Nanobody designs against EspC

The target is excreted virulence factor EspC (Type VII ESX diderm) from Microbacteriaceae.

Target sequence: MTDVLADRCEQLRQTVLELTQAVIESLGAPAKLSRVVPMISQIRSVVYLGADGIDDPAYIAWVRGAAANLDRMEEAALAGDAKATHAAFADQQSGVALLGTACAGKPGW

Starting nanobody, numbered sequentially along its chain: QVQLQESGGGLVQPGGSLRLSCAASGSASGEPMQGWYRQPPGKQREWVATIIGGNFKIYADSVKGRFAISRDNAKNTVYLQMNDLKPEDTAVYYCNAYDSDDDSWGQGTQVTVSS

Predicted complex (target, then binder):
């Protein structure tokens, strides 16, 4: 199979699940932000693969802004700022939460 | 601005089931995530479940396998199916779009699990 988007979504699935939980829980327990940084690195490695072979407009749009958004989220997490970490995660232009739309219909999504 | 209304709470016996509904109005189609939260008596509000997009679902450990979140995009409604209910699930349940401001929370719906 040559569905490049499905491959990217599979690579991201578990990390996005764990990141979502850590980001949400950090609002009540900021110590959970220490889990966020390694997961950002995992997502960043997939962002580096770019959108070659992918025609989905949502994924293409997400990946264009993702590196800057991941930097913003990491900076907030290192500063212990759970609200800013969450805001970066849920950003409607480039946030990791947009993968729910970009990967919709792929296995596990 | 998204307006959220919870419904479907009630009194059930342990092991029972309820389905909560969260009707959204306004620009809910732009929201990448929506969730359910609960406030047990005398405790702080705690996260229960989140849905990202239409079908990517994440649960708090205490409800995994018992609760199921879902979304009906045609009705702008998010559901929480609660099965195998336990007394510790007793709480006021709230839905929220990912907007974290406290003044965006509704009145909630009471769920009471008692013998």
């Amino acid at each position: 199979m040559t569905d490049v988007l499905a491959d990217r979504c599979e690579q991201l699935r578990q990390t996005v699940l764990e990141l979502t939980q850590a980001v949400i829980e950090s609002l009540g327990a900021p110590a959970k932000l220490s889990r966020v940084v390694p997961m950002i690195s995992q997502i960043r490695s997939v962002v580096y693969l770019g959108a070659d072979g992918i025609d989905d407009p949502a994924y293409i749009a997400w990946v264009r802004g993702a590196a800057a958004n991941l930097d913003r989220m990491e900076e907030a997490a290192l500063a212990g700022d759970a609200k800013a970490t969450h805001a970066a995660f849920a950003d409607q232009q480039s946030g990791v939460a947009l993968l729910g739309t970009a990967c919709a219909g792929k296995p596990g999504w | 601005q998204v307006q959220l209304q919870e419904s479907g709470g009630g009194l059930v016996q342990p092991g029972g089931s309820l389905r909560l509904s969260c009707a959204a109005s306004g620009s809910a189609s732009g929201e990448p995530m929506q969730g359910w939260y609960r406030q047990p008596p005398g405790k702080q509000r705690e996260w229960v479940a989140t849905i990202i997009g239409g079908n990517f679902k994440i649960y708090a450990d205490s409800v995994k396998g018992r609760f199921a979140i879902s979304r009906d995009n045609a009705k702008n409604t998010v559901y929480l199916q609660m099965n195998d209910l336990k007394p510790e699930d007793t709480a006021v349940y709230y839905c929220n779009a990912y907007d974290s401001d406290d003044d965006s929370w509704g009145q909630g719906t009471q769920v009471t699990v008692s013998s």

All structures and binding effects described here come from computation, not measurement.

1. For the variant with p.Met33Leu, p.Tyr98Ala, p.Asp99Asn and p.Asp102Glu, which way does predicted binding move? Result: Upward; modelled binding improves, and this design becomes the parent. In CDR1, Leu33 keeps methionine's contacts with target Phe89 and Ala90 and trades Ile24 for His86. In CDR3, Ala98 only grazes target His86, where tyrosine rested, Asn99 newly reaches target Gln92, and Glu102 stays clear. CDR2 gains hydrogen bonds to target Gly100 and Thr101 but loses one to Trp109. Leucine plausibly suits its largely nonpolar patch, though no replacement is isolated.

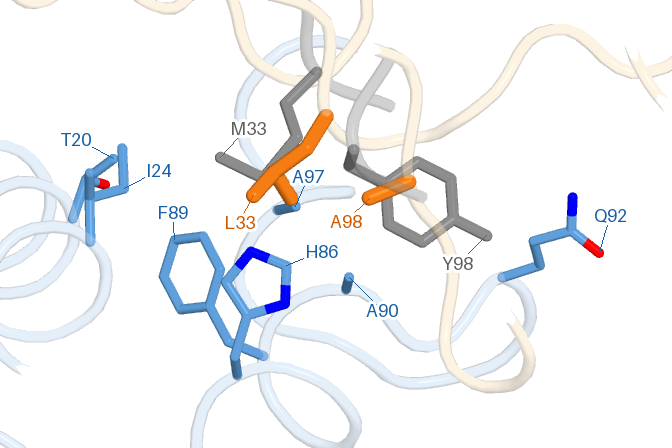
Replacements p.Met33Leu and p.Tyr98Ala near target His86, Phe89 and Ala90, with old side chains gray, new ones orange and target residues blue. Throughout, dashed lines are the polar contacts of just the one model drawn; a bond that most other predictions lack is treated as absent in the text.

2. How would p.Phe56His with p.Asp103Asn change the interaction? Result: It would weaken it greatly, by prediction, so the parent stays. Phe56 in CDR2 lies against target Arg13, Val16, Leu17 and Trp109, whereas histidine keeps only Leu17 and Trp109. Binder position 103 makes no lasting contact either way. A smaller, more polar ring probably covers this hydrophobic surface less well.

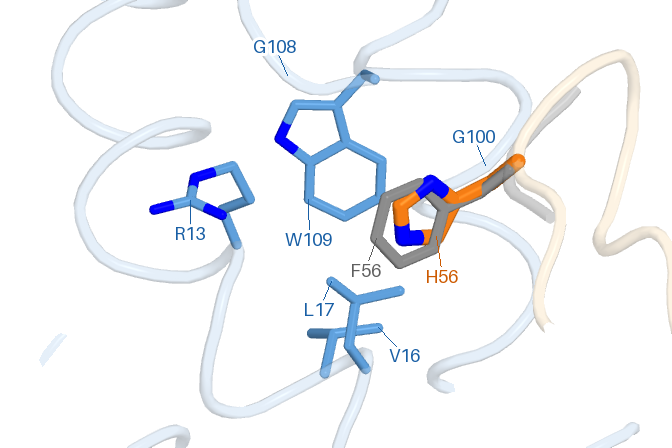
Replacement p.Phe56His beside target Arg13, Val16, Leu17 and Trp109.

3. What's the verdict on p.Thr50Arg with p.Ile52Asn? Result: Unfavourable, with far weaker predicted binding. In the parent's CDR2, Thr50 meets target Ile24, and Ile52 meets target Phe89 and Ala97. The variant cannot be placed reliably, so its contacts are unknown, but charged and polar groups are plausibly poor partners for these nonpolar residues.

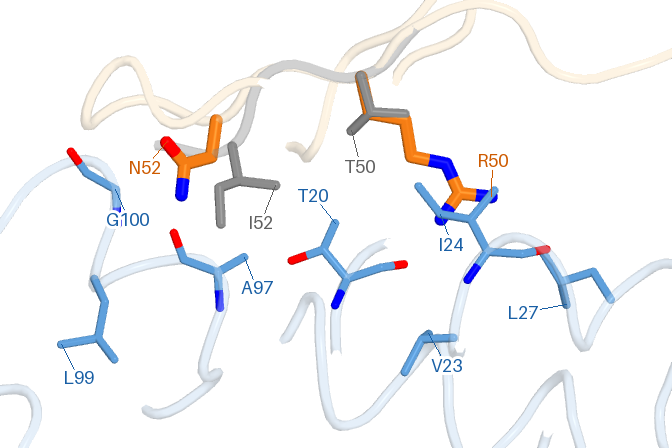
Replacements p.Ile52Asn and p.Thr50Arg, laid onto the parent's pose, near target Thr20, Ile24 and Ala97.

4. Is predicted binding impaired by p.Gly30Asn, p.Leu33Phe, p.Asn55Gln and p.Ile58Leu? Result: Yes, severely. In the parent, Gly30 brushes target Gln92, Leu33 sits against target His86, Phe89 and Ala90, Asn55 bonds to the target's Gly100 backbone, and Ile58 touches target Thr20. Extra bulk or length might disturb these fits, but no dependable pose emerges to show it.

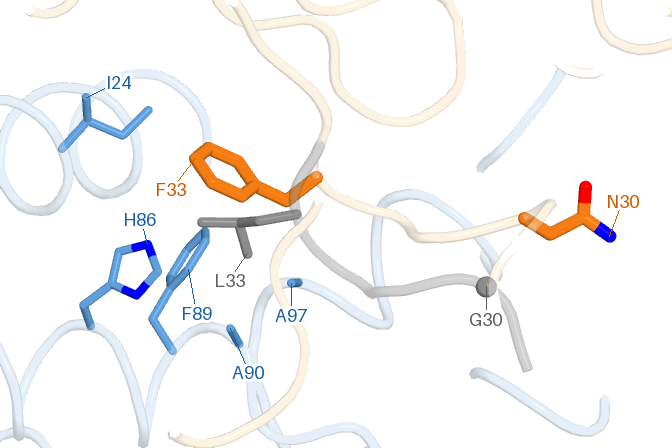
Replacements p.Leu33Phe and p.Gly30Asn, with target His86, Phe89 and Ala90.

5. For the variant with p.Ile52Thr and p.Phe56Ile, which way does predicted binding move? Result: Downward; modelled binding deteriorates sharply. The variant's placement is uncertain. Threonine brings a hydroxyl to a position facing target Phe89 and Ala97, while isoleucine removes the ring that lay against target Val16 and Trp109. Either could cost hydrophobic contact.

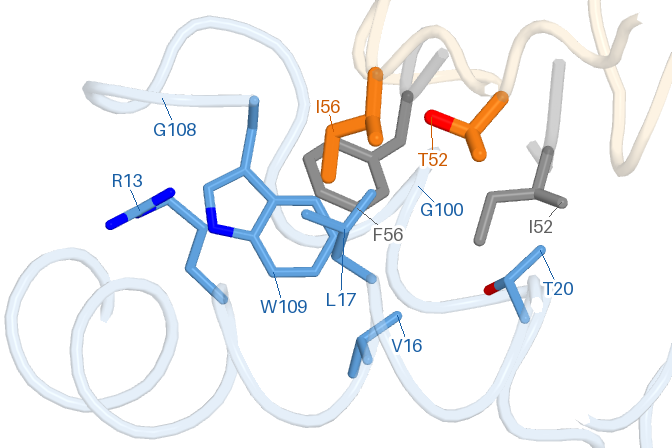
Replacements p.Phe56Ile and p.Ile52Thr near target Val16, Leu17, Thr20 and Trp109.

6. How would p.Leu33Thr, p.Phe56Leu, p.Asn99Tyr and p.Ser100Tyr change the interaction? Result: It is expected to weaken it greatly. Thr33 loses leucine's hold on the target, and Leu56 gives up target Arg13 and Val16. Tyr99 moves from target Gln92 to His86 and Ala90, while Tyr100 leaves target Ala87 and Asp91 and just skims His86. The new rings apparently cannot offset losses elsewhere.

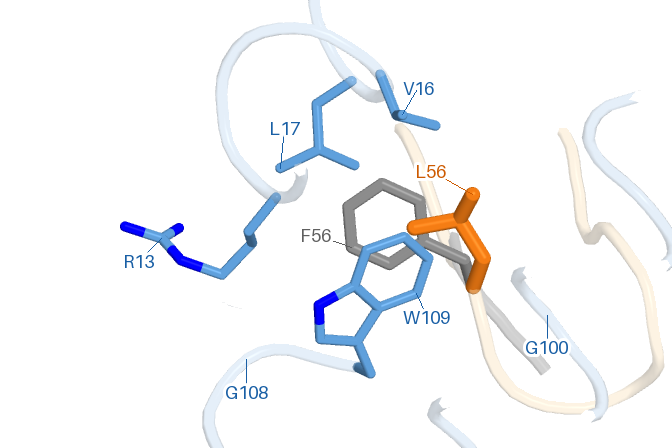
Replacement p.Phe56Leu beside target Arg13, Val16, Leu17 and Trp109.

7. What's the verdict on p.Ile52Met with p.Asn55Phe? Result: Unfavourable, with much weaker computed binding. Met52 keeps target Phe89 and Ala97 and adds Gly100. Phe55 still touches target Ala104, but its ring cannot make asparagine's hydrogen bond to the target's Gly100 backbone. That loss may contribute, though methionine's effect cannot be separated.

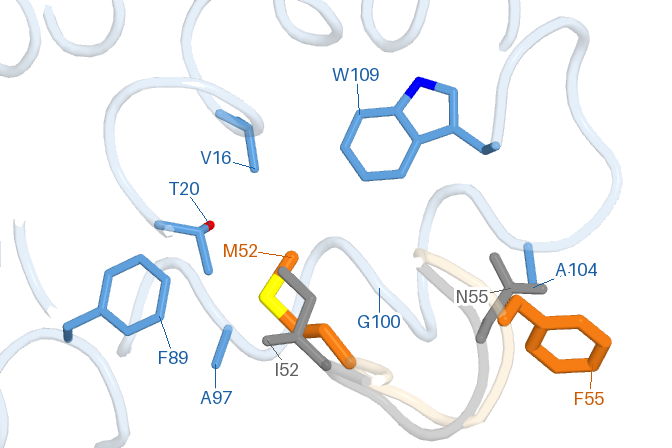
Replacements p.Ile52Met and p.Asn55Phe near target Phe89, Ala97, Gly100 and Ala104.

8. Is predicted binding impaired by p.Thr50Ser with p.Gly53Ser? Result: Yes, it is impaired. Where Gly53 bonded to target Thr101, serine also bonds to the backbone of target Ala97, Leu98, Gly100 and Thr101. However, Ser50, lacking threonine's methyl group, scarcely reaches target Ile24, and binder Asn55 loses its bond to target Gly100. Extra hydrogen bonds need not yield a net gain.

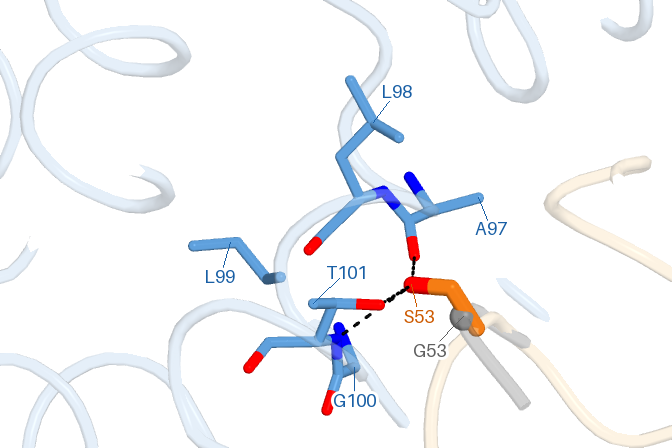
Replacement p.Gly53Ser beside target Ala97, Leu98, Gly100 and Thr101.

9. For the variant with p.Leu33Pro and p.Ser100Glu, which way does predicted binding move? Result: Steeply downward in the model. The binder shifts, and Pro33 meets target Ala97 instead of His86, Phe89 and Ala90. Glu100 leaves target Ala87 and Asp91, only brushing Leu27. Proline may reshape CDR1, and glutamate may be repelled by target Asp91.

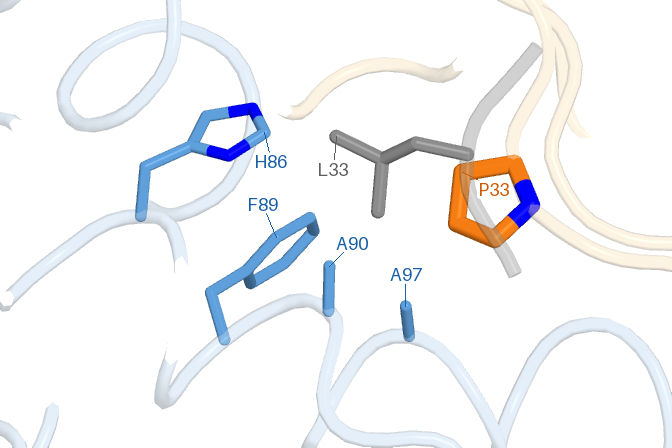
Replacement p.Leu33Pro near target His86, Phe89, Ala90 and Ala97.

10. How would p.Asn55Ile with p.Ile58Asn change the interaction? Result: It would weaken it markedly, according to the prediction. No reliable pose is found. Exchanging these side chains removes the amide that bonded to target Gly100 and the nonpolar group against target Thr20, so both positions may be mismatched.

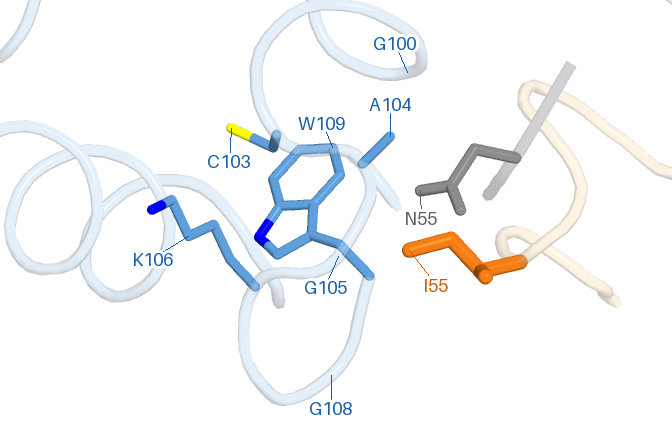
Replacement p.Asn55Ile near target Gly100, Ala104 and Trp109.

11. What's the verdict on p.Phe56Leu with p.Ser100Tyr? Result: Unfavourable, with weaker predicted binding. Leu56 keeps target Arg13, Leu17 and Trp109 but misses Val16, and Tyr100 trades target Ala87 and Asp91 for Leu27 and His86. The drop is milder than in design 6, suggesting that its additional replacements, p.Leu33Thr and p.Asn99Tyr, together carry a further cost.

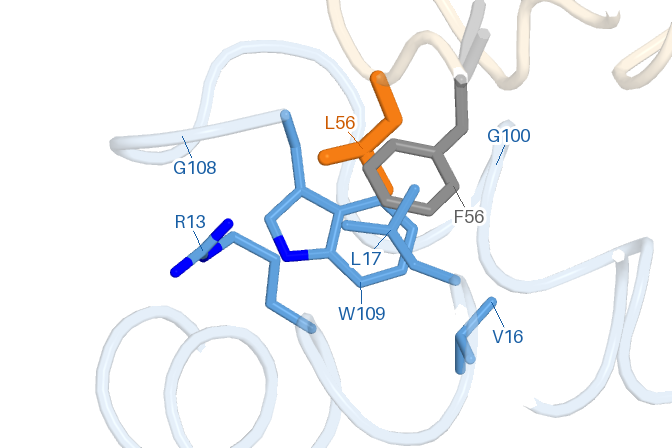
Replacement p.Phe56Leu with target Arg13, Val16, Leu17 and Trp109.

12. Is predicted binding impaired by p.Gly53Lys with p.Asn99Tyr? Result: Yes, heavily. Lys53 still bonds to target Thr101 through its backbone, but the binder shifts and its Asn55 loses target Gly100 and Ala104. Tyr99 loses asparagine's contact with target Gln92 and finds no substitute. Position 53 may have little room for a side chain.

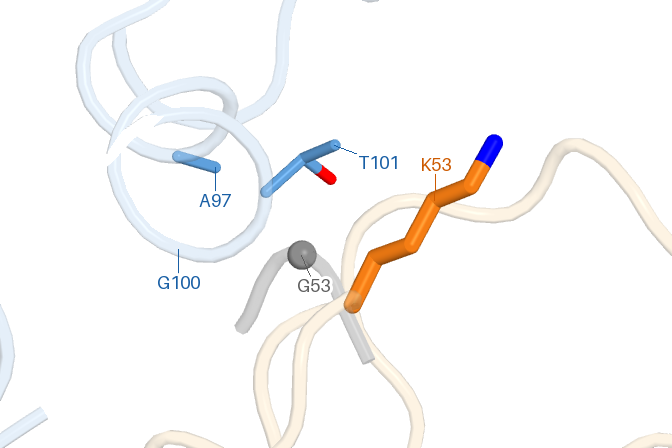
Replacement p.Gly53Lys beside target Ala97, Gly100 and Thr101.

13. For the variant with p.Asn55Ser, p.Asn99Asp, p.Ser100Val and p.Asp103Gly, which way does predicted binding move? Result: Downward; computed binding deteriorates greatly. The shorter Ser55 loses the bond to target Gly100 and only skims Ala104, Gly105 and Trp109. Asp99 and Val100 lose their predecessors' contacts with target Gln92, Ala87 and Asp91, while position 103 remains uninvolved. Loosening in both CDR2 and CDR3 is a plausible cause.

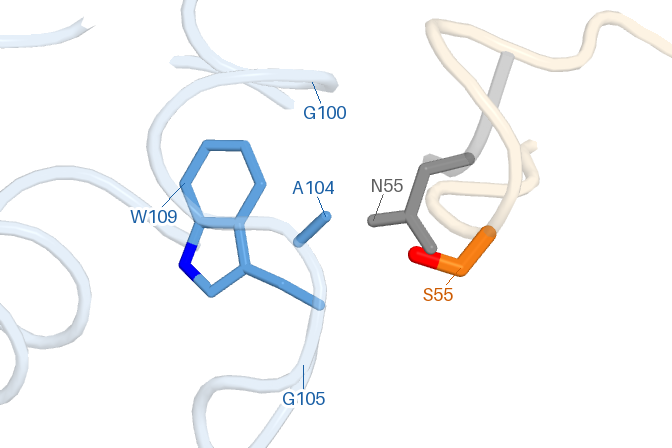
Replacement p.Asn55Ser near target Gly100, Ala104, Gly105 and Trp109.

14. How would p.Phe56Val with p.Asn99Leu change the interaction? Result: It is predicted to weaken it. The binder repositions, with Val56 keeping target Leu17 and Trp109 but losing Arg13 and Val16, and Leu99 moving from target Gln92 to Ala90. Hydrophobicity alone seems insufficient at position 56, where the ring's breadth probably matters.

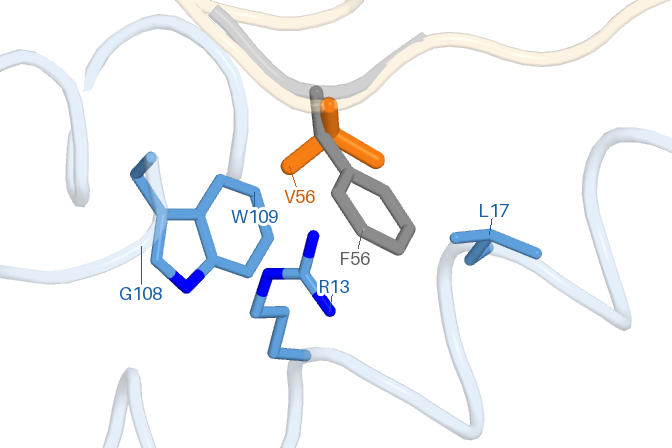
Replacement p.Phe56Val, with the parent laid onto the new pose, near target Arg13, Leu17 and Trp109.

15. What's the verdict on p.Pro32Tyr with p.Leu33Val? Result: Unfavourable, with far weaker modelled binding. Tyr32 loses proline's contacts with target Ala90 and Gln92, and the shorter Val33 keeps Ala90 but not His86 or Phe89. CDR2's bonds to target Gly100 and Thr101 also vanish, suggesting that CDR1 helps seat its neighbouring loop.

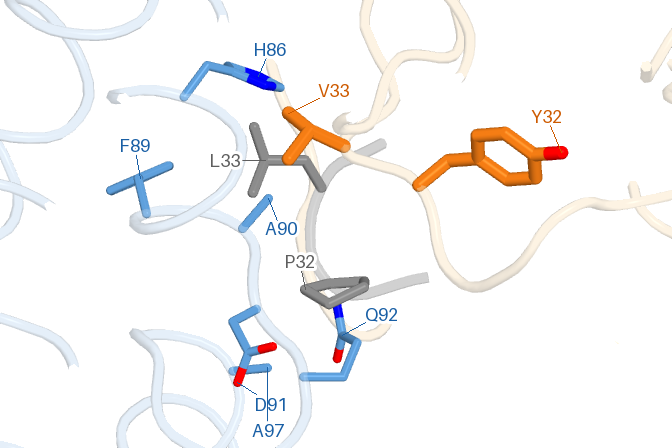
Replacements p.Leu33Val and p.Pro32Tyr near target His86, Phe89, Ala90 and Gln92.

16. Is predicted binding impaired by p.Pro32Val with p.Asp103Gly? Result: Yes, substantially. Val32 meets target Ala97 rather than Ala90 and Gln92, and the same CDR2 bonds disappear. Since binder position 103 has no lasting contact before or after, losing proline's rigidity is the likelier explanation.

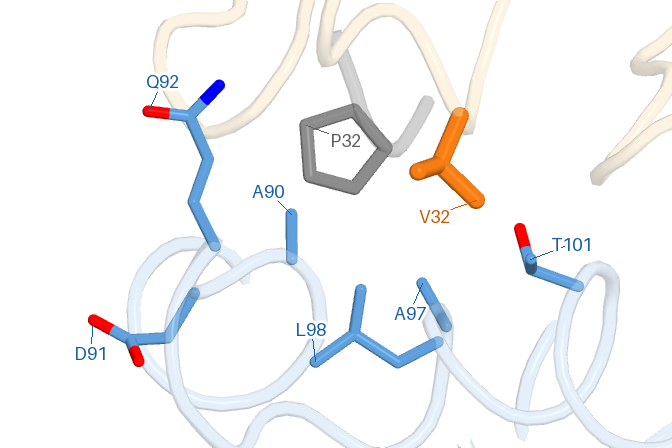
Replacement p.Pro32Val near target Ala90, Gln92 and Ala97.

17. For the variant with p.Ile52Val and p.Ile58Val, which way does predicted binding move? Result: Upward; modelled binding improves, and this design becomes the parent. Val52 keeps target Ala97 but releases Phe89, while Val58 keeps target Thr20 and adds Gln21. Binder Gly54 takes over the bonds to target Gly100 and Thr101 from Asn55 and Gly53, and the backbone of binder Tyr59 bonds to target Gln21. Smaller, still nonpolar side chains may let CDR2 settle closer.

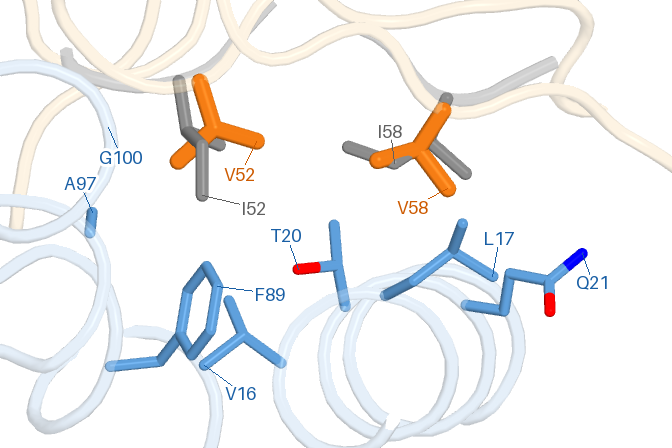
Replacements p.Ile52Val and p.Ile58Val near target Thr20, Gln21, Phe89 and Ala97.

18. How would p.Glu31Tyr with p.Gly54Leu change the interaction? Result: It would strengthen it, by prediction, and both replacements are kept. Leu54 preserves glycine's backbone bonds and adds side-chain contact with target Thr101 and Ala104. Tyr31 makes no lasting contact, where glutamate grazed target Gln92. Binder Ser100 leaves target Ala87 and gains a bond to Arg72. Leucine's added nonpolar contact is a plausible contributor, though it is not tested alone.

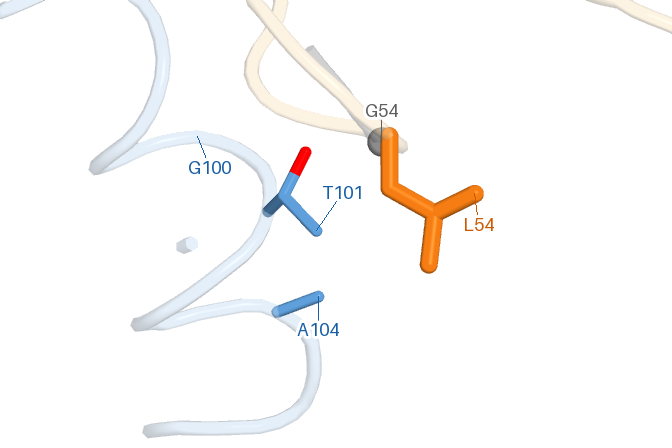
Replacement p.Gly54Leu beside target Gly100, Thr101 and Ala104.

Design 18 is the best overall, with a confidently modelled interface and far better predicted binding than the start. It carries the replacements from designs 1, 17 and 18.

Final sequence: QVQLQESGGGLVQPGGSLRLSCAASGSASGYPLQGWYRQPPGKQREWVATIVGLNFKVYADSVKGRFAISRDNAKNTVYLQMNDLKPEDTAVYYCNAANSDEDSWGQGTQVTVSS

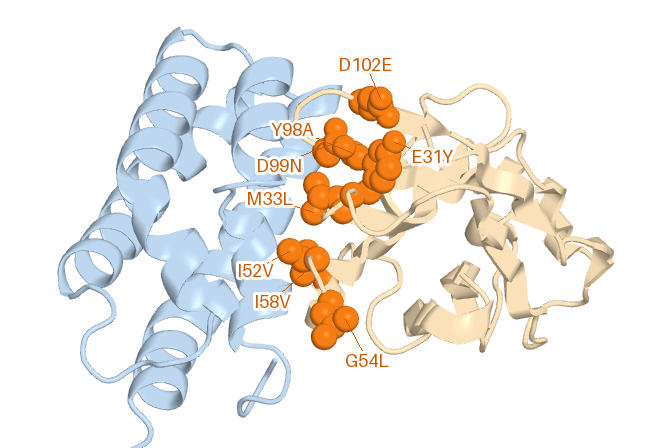
The final complex, with the target pale blue, the binder pale orange and side chains that differ from the start as orange spheres.

What does this target want from a binder? The predictions favor nonpolar side chains of well-matched size against its helices: Pro32 and Leu33 along the stretch from target His86 to Leu98, compact Val52 at target Ala97 and Val58 at target Thr20 and Gln21. They favor aromatic Phe56 across target Arg13, Val16, Leu17 and Trp109, and Leu54 against target Thr101 and Ala104, with backbone bonds to Gly100 and Thr101. Binder Tyr37, Trp47 and Thr50 cover target Ile24, while the small polar Asn99, Ser100 and Asp101 engage the area around target Arg72, Asp91 and Gln92.

Judging from combined replacements, the predictions discourage replacing binder Pro32, Leu33, Thr50, Gly53 or Phe56, putting polar groups at 52 or 58, and enlarging 99 or 100. Asn55 is also best left alone, although it has no steady target contact in the final design.